The target was cytochrome b5 from Wallemia, possibly a single domain of the protein.

Target sequence: MTTIINLVLTIKLIYDIFRLIYPSINYQILTYTPKSSTIFRSYSPKELYEFNGKDESKPIYIAIGGLVFDVTKGKSFYGPDGPYGNFAGRDASRGMALHSFDEDILTPIDEPKDSLSDLTREQRSAMDEWIDHFKRKYTVVGSF

Starting minibinder sequence: SEEERMRRRLERYLAVFRFLLRFERFLEENFPGSRRGRRIIRRLEEEMRRLKIFIAKNFPQFL

Computed backbone of the complex, before any changes:
């Protein structure tokens, strides 16, 4: 952890140089605004995957604990090149429960949904804390 | 707020990483065979993975 401050300062220097070269890099918010009358609906793994951020005209969705969240406001983290872009359009439940963010934690979209039946009480509680956080920050748009 | 400034700073750093990765991958696709280019891509991917862990551990509220 002690090297993290140095990493941040190094990145800041690179960013400052980049801004001098590319002063207008402003990745404008592509405004896909969910309508207030958006219908709460059920999503299959393949249907959810359509909202993976690769199509900029569509919102970005993530499933956690059977709920589907519109995380488009967080595209700096969940967009195609963001550090958590592997969760976009996917069921992140196991990752949130286990604090694992690698691709191998994700259930392939052509396989049955992860039952999560093997989670310990502590792991399920960790996932529930993430769900509560997402409910406060993002819009629930459906079930998974 | 100080937390909001940290979030914006972090998002700016992510934008720089995103640009650098895209640029280096473009170079590798169009001018392949560079050991330096492949090493840079691997290093950037590793730093992104470390940043992912750091954010989730220290700033989960931003996610």
């Amino acid at each position: 952890m002690t090297t993290i401050i140095n990493l941040v300062l190094t990145i800041k220097l690179i960013y400052d140089i980049f801004r001098l070269i590319y002063p207008s890099i402003n990745y404008q918010i592509l405004t896909y605004t969910p309508k207030s009358s958006t219908i709460f609906r059920s999503y299959s793994p393949k249907e959810l995957y359509e909202f993976n951020g690769k199509d900029e005209s569509k919102p970005i969705y993530i499933a956690i604990g059977g709920l589907v969240f519109d995380v488009t406001k967080g595209k700096s983290f969940y967009g195609p090149d963001g550090p958590y872009g592997n969760f976009a359009g996917r069921d992140a439940s196991r990752g949130m429960a286990l604090h694992s963010f690698d691709e191998d934690i994700l259930t392939p979209i052509d396989e049955p949904k992860d039952s999560l039946s093997d989670l310990t009480r502590e792991q399920r509680s960790a996932m529930d804390e993430w769900i509560d956080h997402f409910k406060r920050k993002y819009t629930v748009v459906g079930s998974f | 707020s100080e937390e909001e400034r940290m979030r914006r700073r972090l998002e700016r750093y992510l934008a720089v990483f995103r640009f650098l990765l895209r640029f280096e991958r473009f170079l590798e696709e169009n001018f392949p065979g560079s050991r330096r280019g492949r090493r840079i891509i691997r290093r950037l991917e590793e730093e992104m993975r470390r940043l992912k862990i750091f954010i989730a551990k220290n700033f989960p509220q931003f996610l």

All structures here were predicted, and every binding outcome was computed from their interfaces rather than measured.

## Phe54Trp and Gln61Gly

The Phe54Trp and Gln61Gly variant was predicted to bind about as strongly as the running best, then the starting design. Neither aromatic residue at position 54, in the binder's second helix, made lasting contact. In the terminal loop, Gln61 had grazed the target's His133 and Lys137, whereas glycine formed a backbone hydrogen bond to Lys137. The pose shifted, binder Val16 left target Tyr15, and neither mutation was kept.

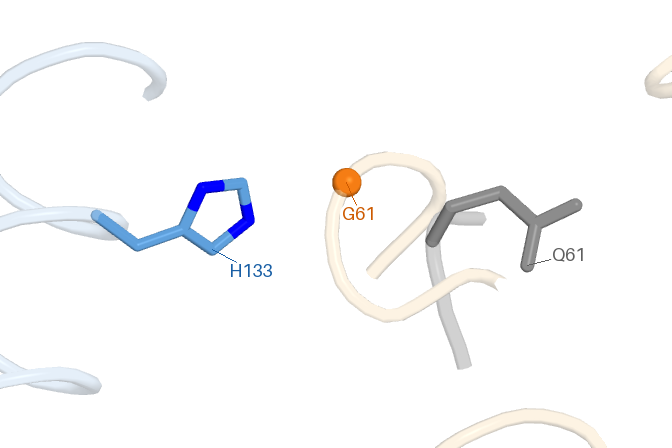
Gln61Gly near target His133, with the old side chain in gray, the new in orange and target residues in blue. These views use one predicted model apiece and draw its polar contacts as dashes; the text goes by what most predictions agree on, which may be fewer bonds.

## Val16Ile

The Val16Ile variant was modelled to be about as good a binder as the running best. Val16, in the first helix, had packed against target Tyr15, but the larger isoleucine only brushed it, and binder Glu11 lost its packing on target Phe77. The extra carbon brought no evident benefit, so valine stayed.

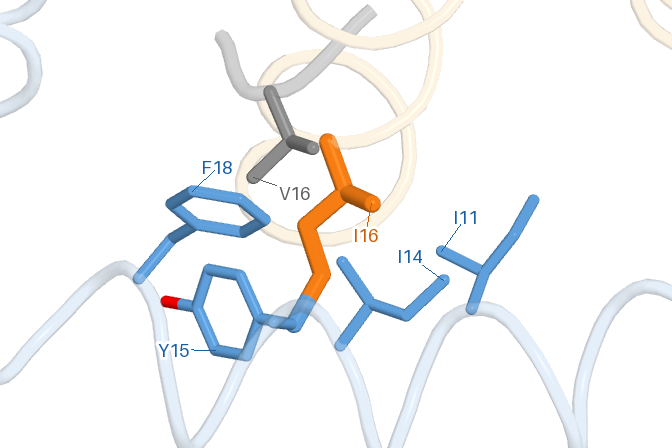
Val16Ile with target Ile11, Ile14, Tyr15 and Phe18.

## Lys52Met

For the Lys52Met variant, predicted affinity improved, and it became the running best. Lys52, in the second helix, had packed against the target's Pro83, Tyr84 and Phe101 and hydrogen-bonded to the backbones of Pro83 and Phe101. Methionine gave up those two bonds but kept the packing and a backbone hydrogen bond to Tyr84.

The pose shifted: binder Phe17 settled on target Gly82 and Pro83, and binder Leu21 on target Asp81, while binder Glu11 left target Ser76 and Phe77. This reseating of the first helix may have outweighed the lost bonds.

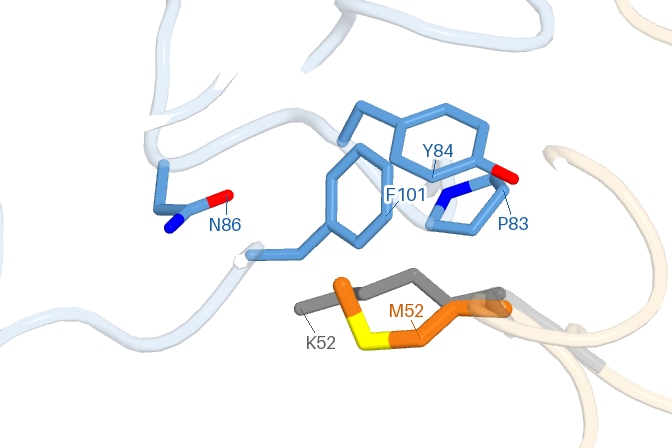
Lys52Met with target Pro83, Tyr84, Asn86 and Phe101.

## Arg25Asn

Judged against the running best, Arg25Asn conferred improved predicted binding and was carried forward. Arg25, in the first helix, had formed a salt bridge with target Asp81, whereas asparagine made no stable contact. Exposed salt bridges often contribute little because water competes for both charges, but the contacts did not explain the gain.

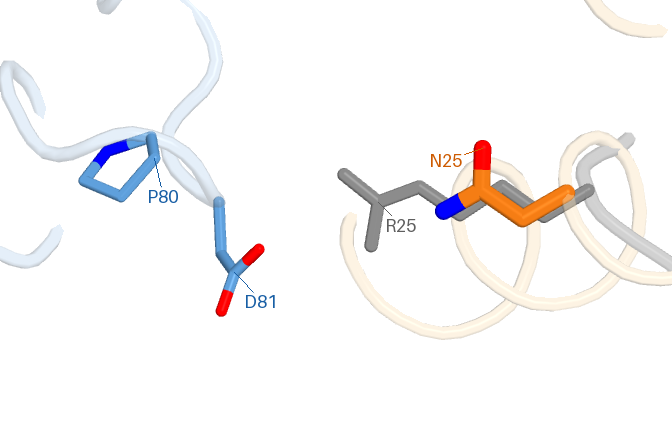
Arg25Asn with target Pro80 and Asp81.

## Met52Leu

When Met52Leu was applied, modelled binding weakened sharply, so methionine stayed. Leucine touched the same target residues, Pro83, Tyr84 and Phe101, but the pose moved. The binder's Arg49 and Ile53 gained packing on target Asp102 and Phe101 respectively, while its Phe17 lost target Gly82, and its Arg18 and Leu21 lost target Asp81. A shorter, branched side chain may have seated the binder less well, despite being similarly hydrophobic.

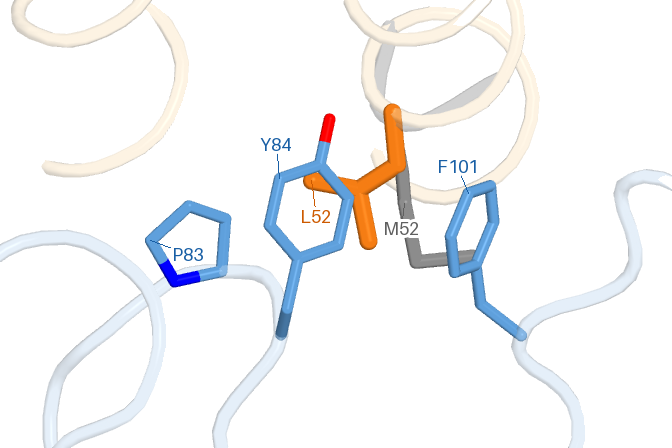
Met52Leu with target Pro83, Tyr84 and Phe101, the old binder superposed on the new pose.

## Phe17Met and Ala56Val

The Phe17Met and Ala56Val variant was predicted to bind far less strongly than the running best, and was dropped. Phe17 had rested on target Gly82 and Pro83. Ala56, in the second helix, had packed against target Tyr84 and Phe101, with a backbone hydrogen bond to Tyr84. The variant could not be placed reliably. Losing a flat ring or crowding the alanine's site could each have been responsible.

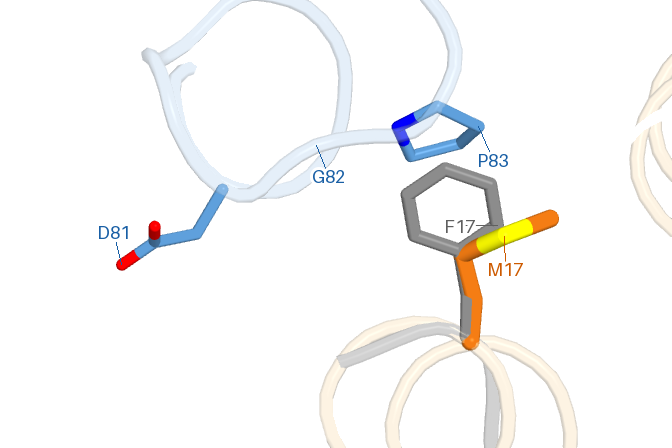
Phe17Met with target Asp81, Gly82 and Pro83, the variant superposed on the earlier pose.

## Phe17Glu

The Phe17Glu variant was computed to be a far worse binder than the running best, with no dependable pose, and phenylalanine stayed. Glycine and proline offer surfaces that suit an aromatic ring. Glutamate removed the ring from the target's Gly82 and Pro83 and probably brought a negative charge close to its Asp81.

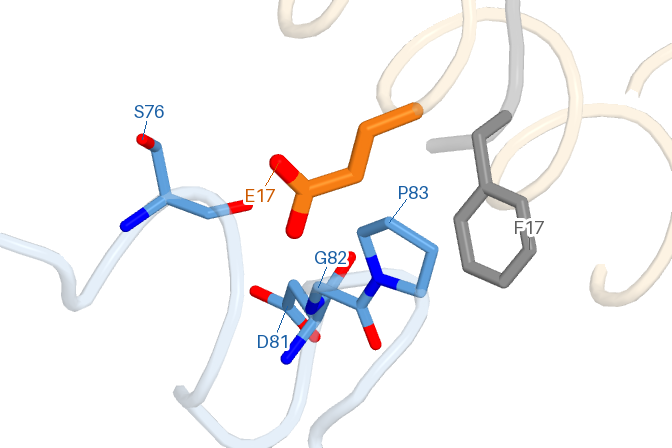
Phe17Glu with target Ser76, Asp81, Gly82 and Pro83, the variant overlaid on the earlier pose.

## Leu63Val

For the Leu63Val variant, predicted affinity declined steeply, and leucine was retained. The binder's last residue had packed among the target's Phe77, Tyr84 and Trp130, its backbone hydrogen-bonding to Tyr78 and Tyr138. Valine kept all these partners, but the pose shifted and binder Ile55 and Ala56 lost their packing on target Tyr84. The shorter side chain perhaps reached this aromatic pocket only by displacing the rest of the binder.

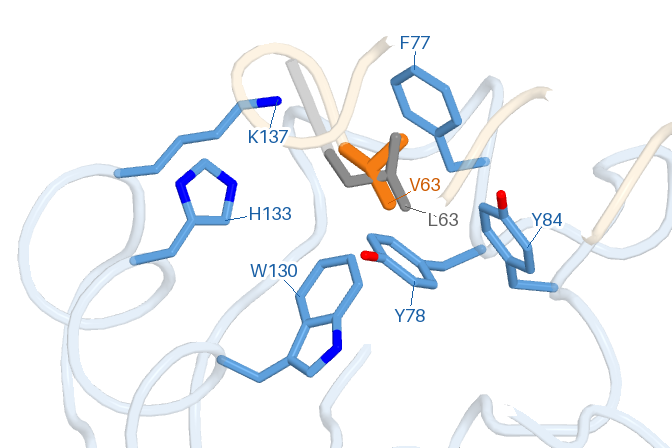
Leu63Val with target Phe77, Tyr78, Tyr84 and Trp130, the old binder overlaid on the new pose.

## Pro60Ser

Judged against the running best, Pro60Ser greatly diminished predicted binding and was discarded. Pro60 had only skimmed the target's Trp130 and His133, yet the variant had no well-defined pose. Proline restricts the backbone, so its role may have been to shape the loop leading to binder Leu63.

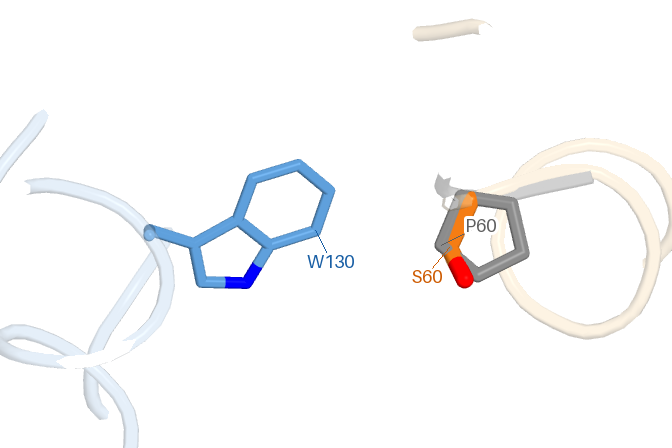
Pro60Ser with target Trp130, the variant superposed on the earlier pose.

## Leu63Phe

When Leu63Phe was applied, binding was expected to weaken greatly, and the mutation was not kept. No trustworthy pose emerged. An aromatic ring might seem suited to the target's Phe77, Tyr84 and Trp130, but it was probably too bulky or rigid for leucine's place. Together with the valine result, this suggested a pocket selective for shape.

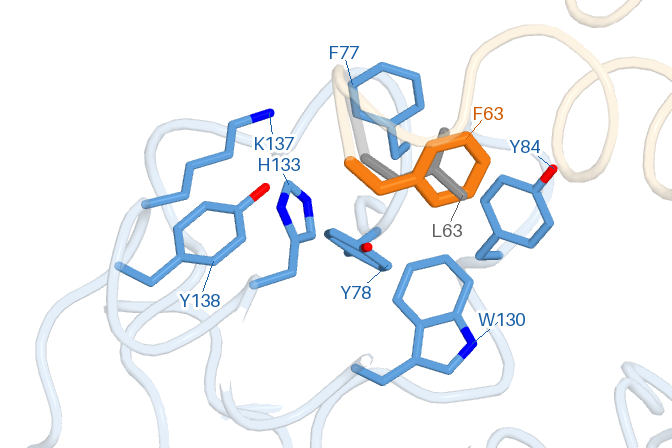
Leu63Phe with target Phe77, Tyr84, Trp130 and Tyr138, the variant overlaid on the earlier pose.

## Leu14Phe and Leu63Pro

The Leu14Phe and Leu63Pro variant was predicted to bind much less strongly than the running best, and was set aside. Leu14, in the first helix, had packed against target Phe77 and Pro83. With both leucines replaced, the binder's placement was uncertain. Proline lacks leucine's reach and constrains the backbone, so it could have upset the terminal contacts, but the two effects could not be separated.

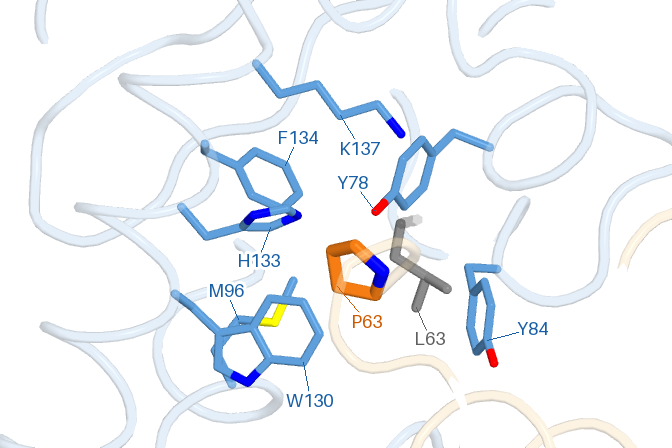
Leu63Pro with target Tyr78, Tyr84, Trp130 and Phe134, the variant superposed on the earlier pose.

## Ala56Val and Leu63Asp

The Ala56Val and Leu63Asp variant was modelled as a far worse binder than the running best, without a credible pose, and was dropped. Burying aspartate among the target's aromatic rings would probably be costly, and valine may have crowded target Tyr84 and Phe101. Ala56Val was never tested alone, so its share remained unknown.

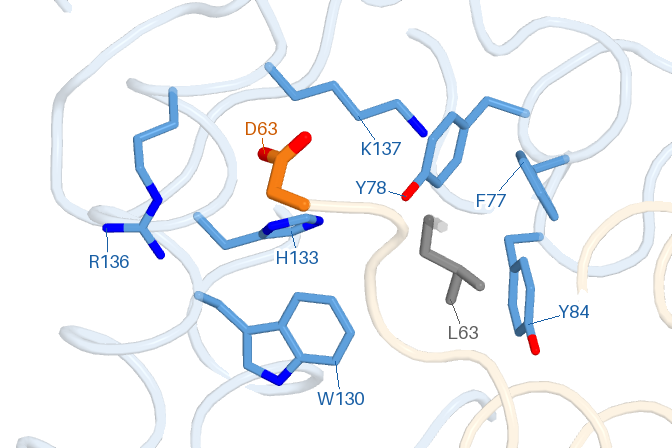
Leu63Asp with target Phe77, Tyr78, Tyr84 and Trp130, the variant overlaid on the earlier pose.

## Gln61Phe

For the Gln61Phe variant, computed affinity fell sharply, and glutamine stayed. Gln61 had made only glancing contact with target His133, which did not account for the loss of a reliable pose. Since glycine had been tolerated here in an earlier variant, a bulky hydrophobic ring may have disturbed the loop.

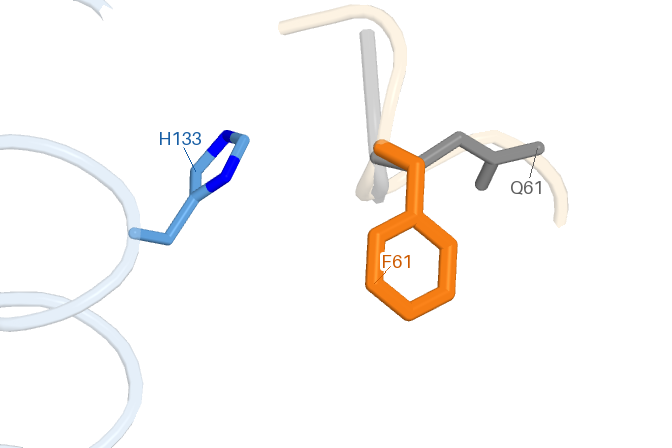
Gln61Phe with target His133, the variant superposed on the earlier pose.

## Met52Arg

Judged against the running best, Met52Arg conferred improved predicted binding and was adopted. Arginine kept the packing on target Pro83, Tyr84 and Phe101 and the backbone hydrogen bond to Tyr84. As the pose shifted, binder Pro60 packed against target Trp130, and binder Ala56 lost its packing on target Tyr84.

Like methionine, arginine has a long, flexible stem, which may have fitted better than leucine's branch. Lysine shares that stem and arginine's charge yet had fared less well than methionine, so neither feature was a full explanation.

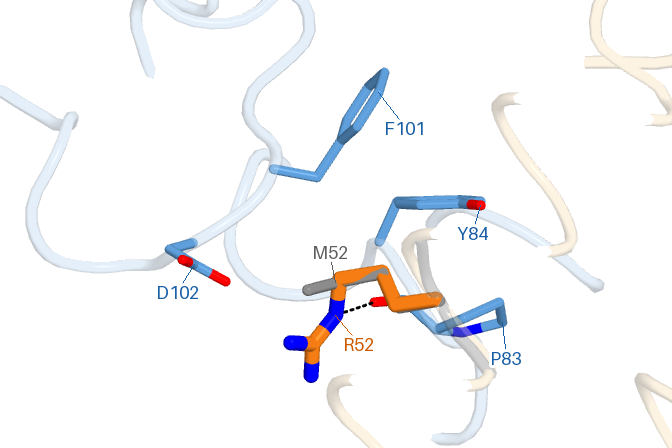
Met52Arg with target Pro83, Tyr84, Phe101 and Asp102, the old binder overlaid on the new pose.

## Ala15Leu and Arg49Thr

When Ala15Leu and Arg49Thr were applied, modelled binding weakened greatly, and neither was kept. Position 15, in the first helix, had no lasting contact before or after. Arg49, in the second, had formed a salt bridge with target Asp102, which threonine could not replace. The pose moved, and the binder's Arg18 and Pro60 lost their packing on target Asp81 and Trp130 respectively. The lost bridge was a plausible cause, though it was not isolated.

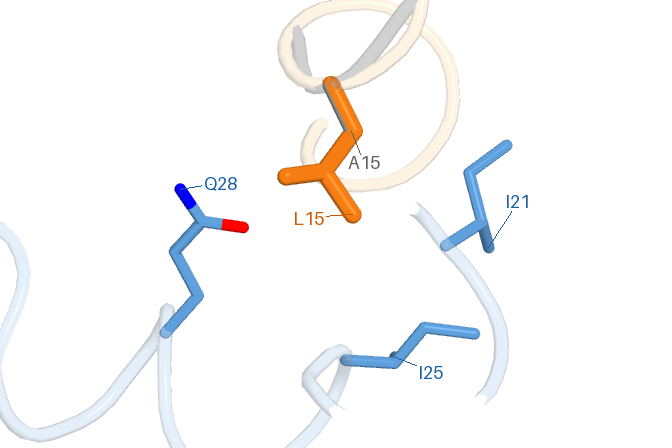
Ala15Leu with target Ile21, Ile25 and Gln28, the old binder superposed on the new pose.

## Arg50Ala

The Arg50Ala variant was predicted to bind about as strongly as the running best, which stayed unchanged. Although the pose shifted, neither residue at this second-helix position engaged the target consistently, suggesting that the arginine was dispensable.

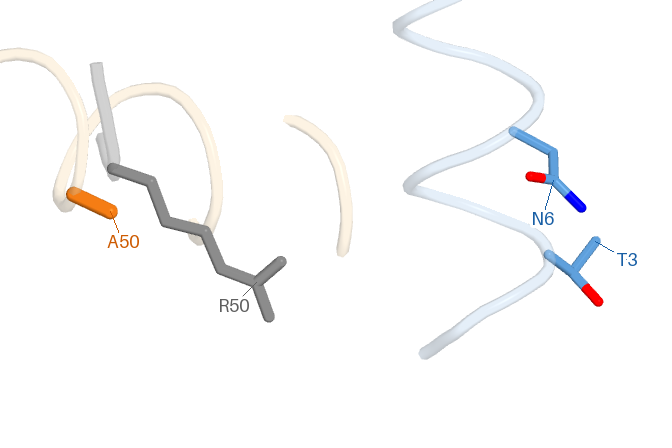
Arg50Ala with target Thr3 and Asn6.

## Phe17Trp and Glu24Lys

The Phe17Trp and Glu24Lys variant was computed to be a better binder than the running best, and both mutations were kept. Tryptophan preserved the packing on target Gly82 and Pro83 and added a hydrogen bond to the backbone of Asp81, which phenylalanine's ring cannot donate. Position 24, in the first helix, made no persistent contact either way.

In the shifted pose, binder Arg52 gained a hydrogen bond to the backbone of target Phe101, while the binder's Arg18 lost its packing on target Asp81 and its Arg22 lost a salt bridge there. Tryptophan offered the more direct explanation, but the charge reversal may also have contributed.

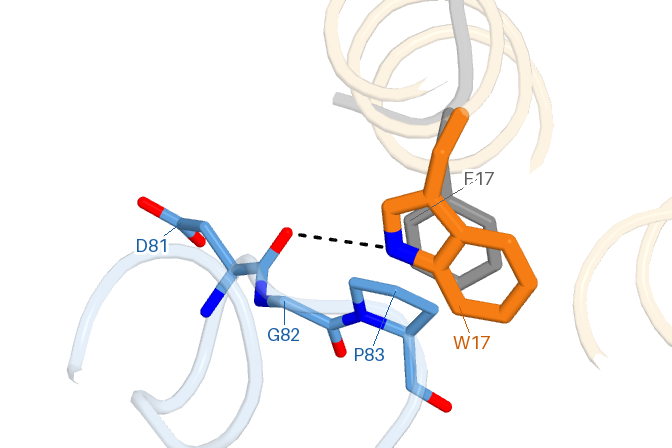
Phe17Trp with target Asp81, Gly82 and Pro83.

## What the predictions favored

The best design carried Phe17Trp, Glu24Lys, Arg25Asn and Lys52Arg. It was predicted to bind far better than the starting design, with a confidently modelled interface.

Final sequence: SEEERMRRRLERYLAVWRFLLRFKNFLEENFPGSRRGRRIIRRLEEEMRRLRIFIAKNFPQFL

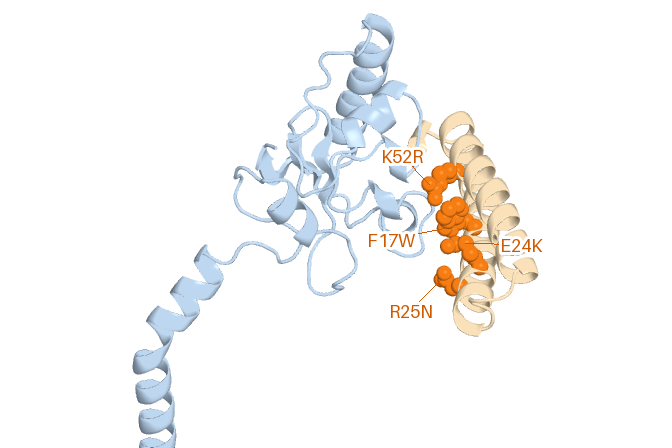
The final complex, with the target in pale blue, the binder in pale orange and side chains that differ from the start as orange spheres.

The predictions favored leucine at binder position 63, set among target Phe77, Tyr84 and Trp130, with backbone bonds to Tyr78 and Tyr138. They favored an aromatic ring at binder position 17 over target Gly82 and Pro83, possibly best one able to donate a hydrogen bond. At binder position 52, arginine did best, packing against target Tyr84 and Phe101 and bonding to the nearby backbone.

Supporting contacts came from binder Leu10 and Leu14 on target Phe77, Leu21 on target Asp81, Ile55 and Ala56 beside target Tyr84, Phe62's backbone at target Lys137, and Arg49 paired with target Asp102. Salt bridges to target Asp81 appeared expendable. The predictions argued against a smaller or bulkier residue at binder position 63, leucine at 52, glutamate at 17, and serine at 60 or phenylalanine at 61, even though those two loop positions made little direct contact.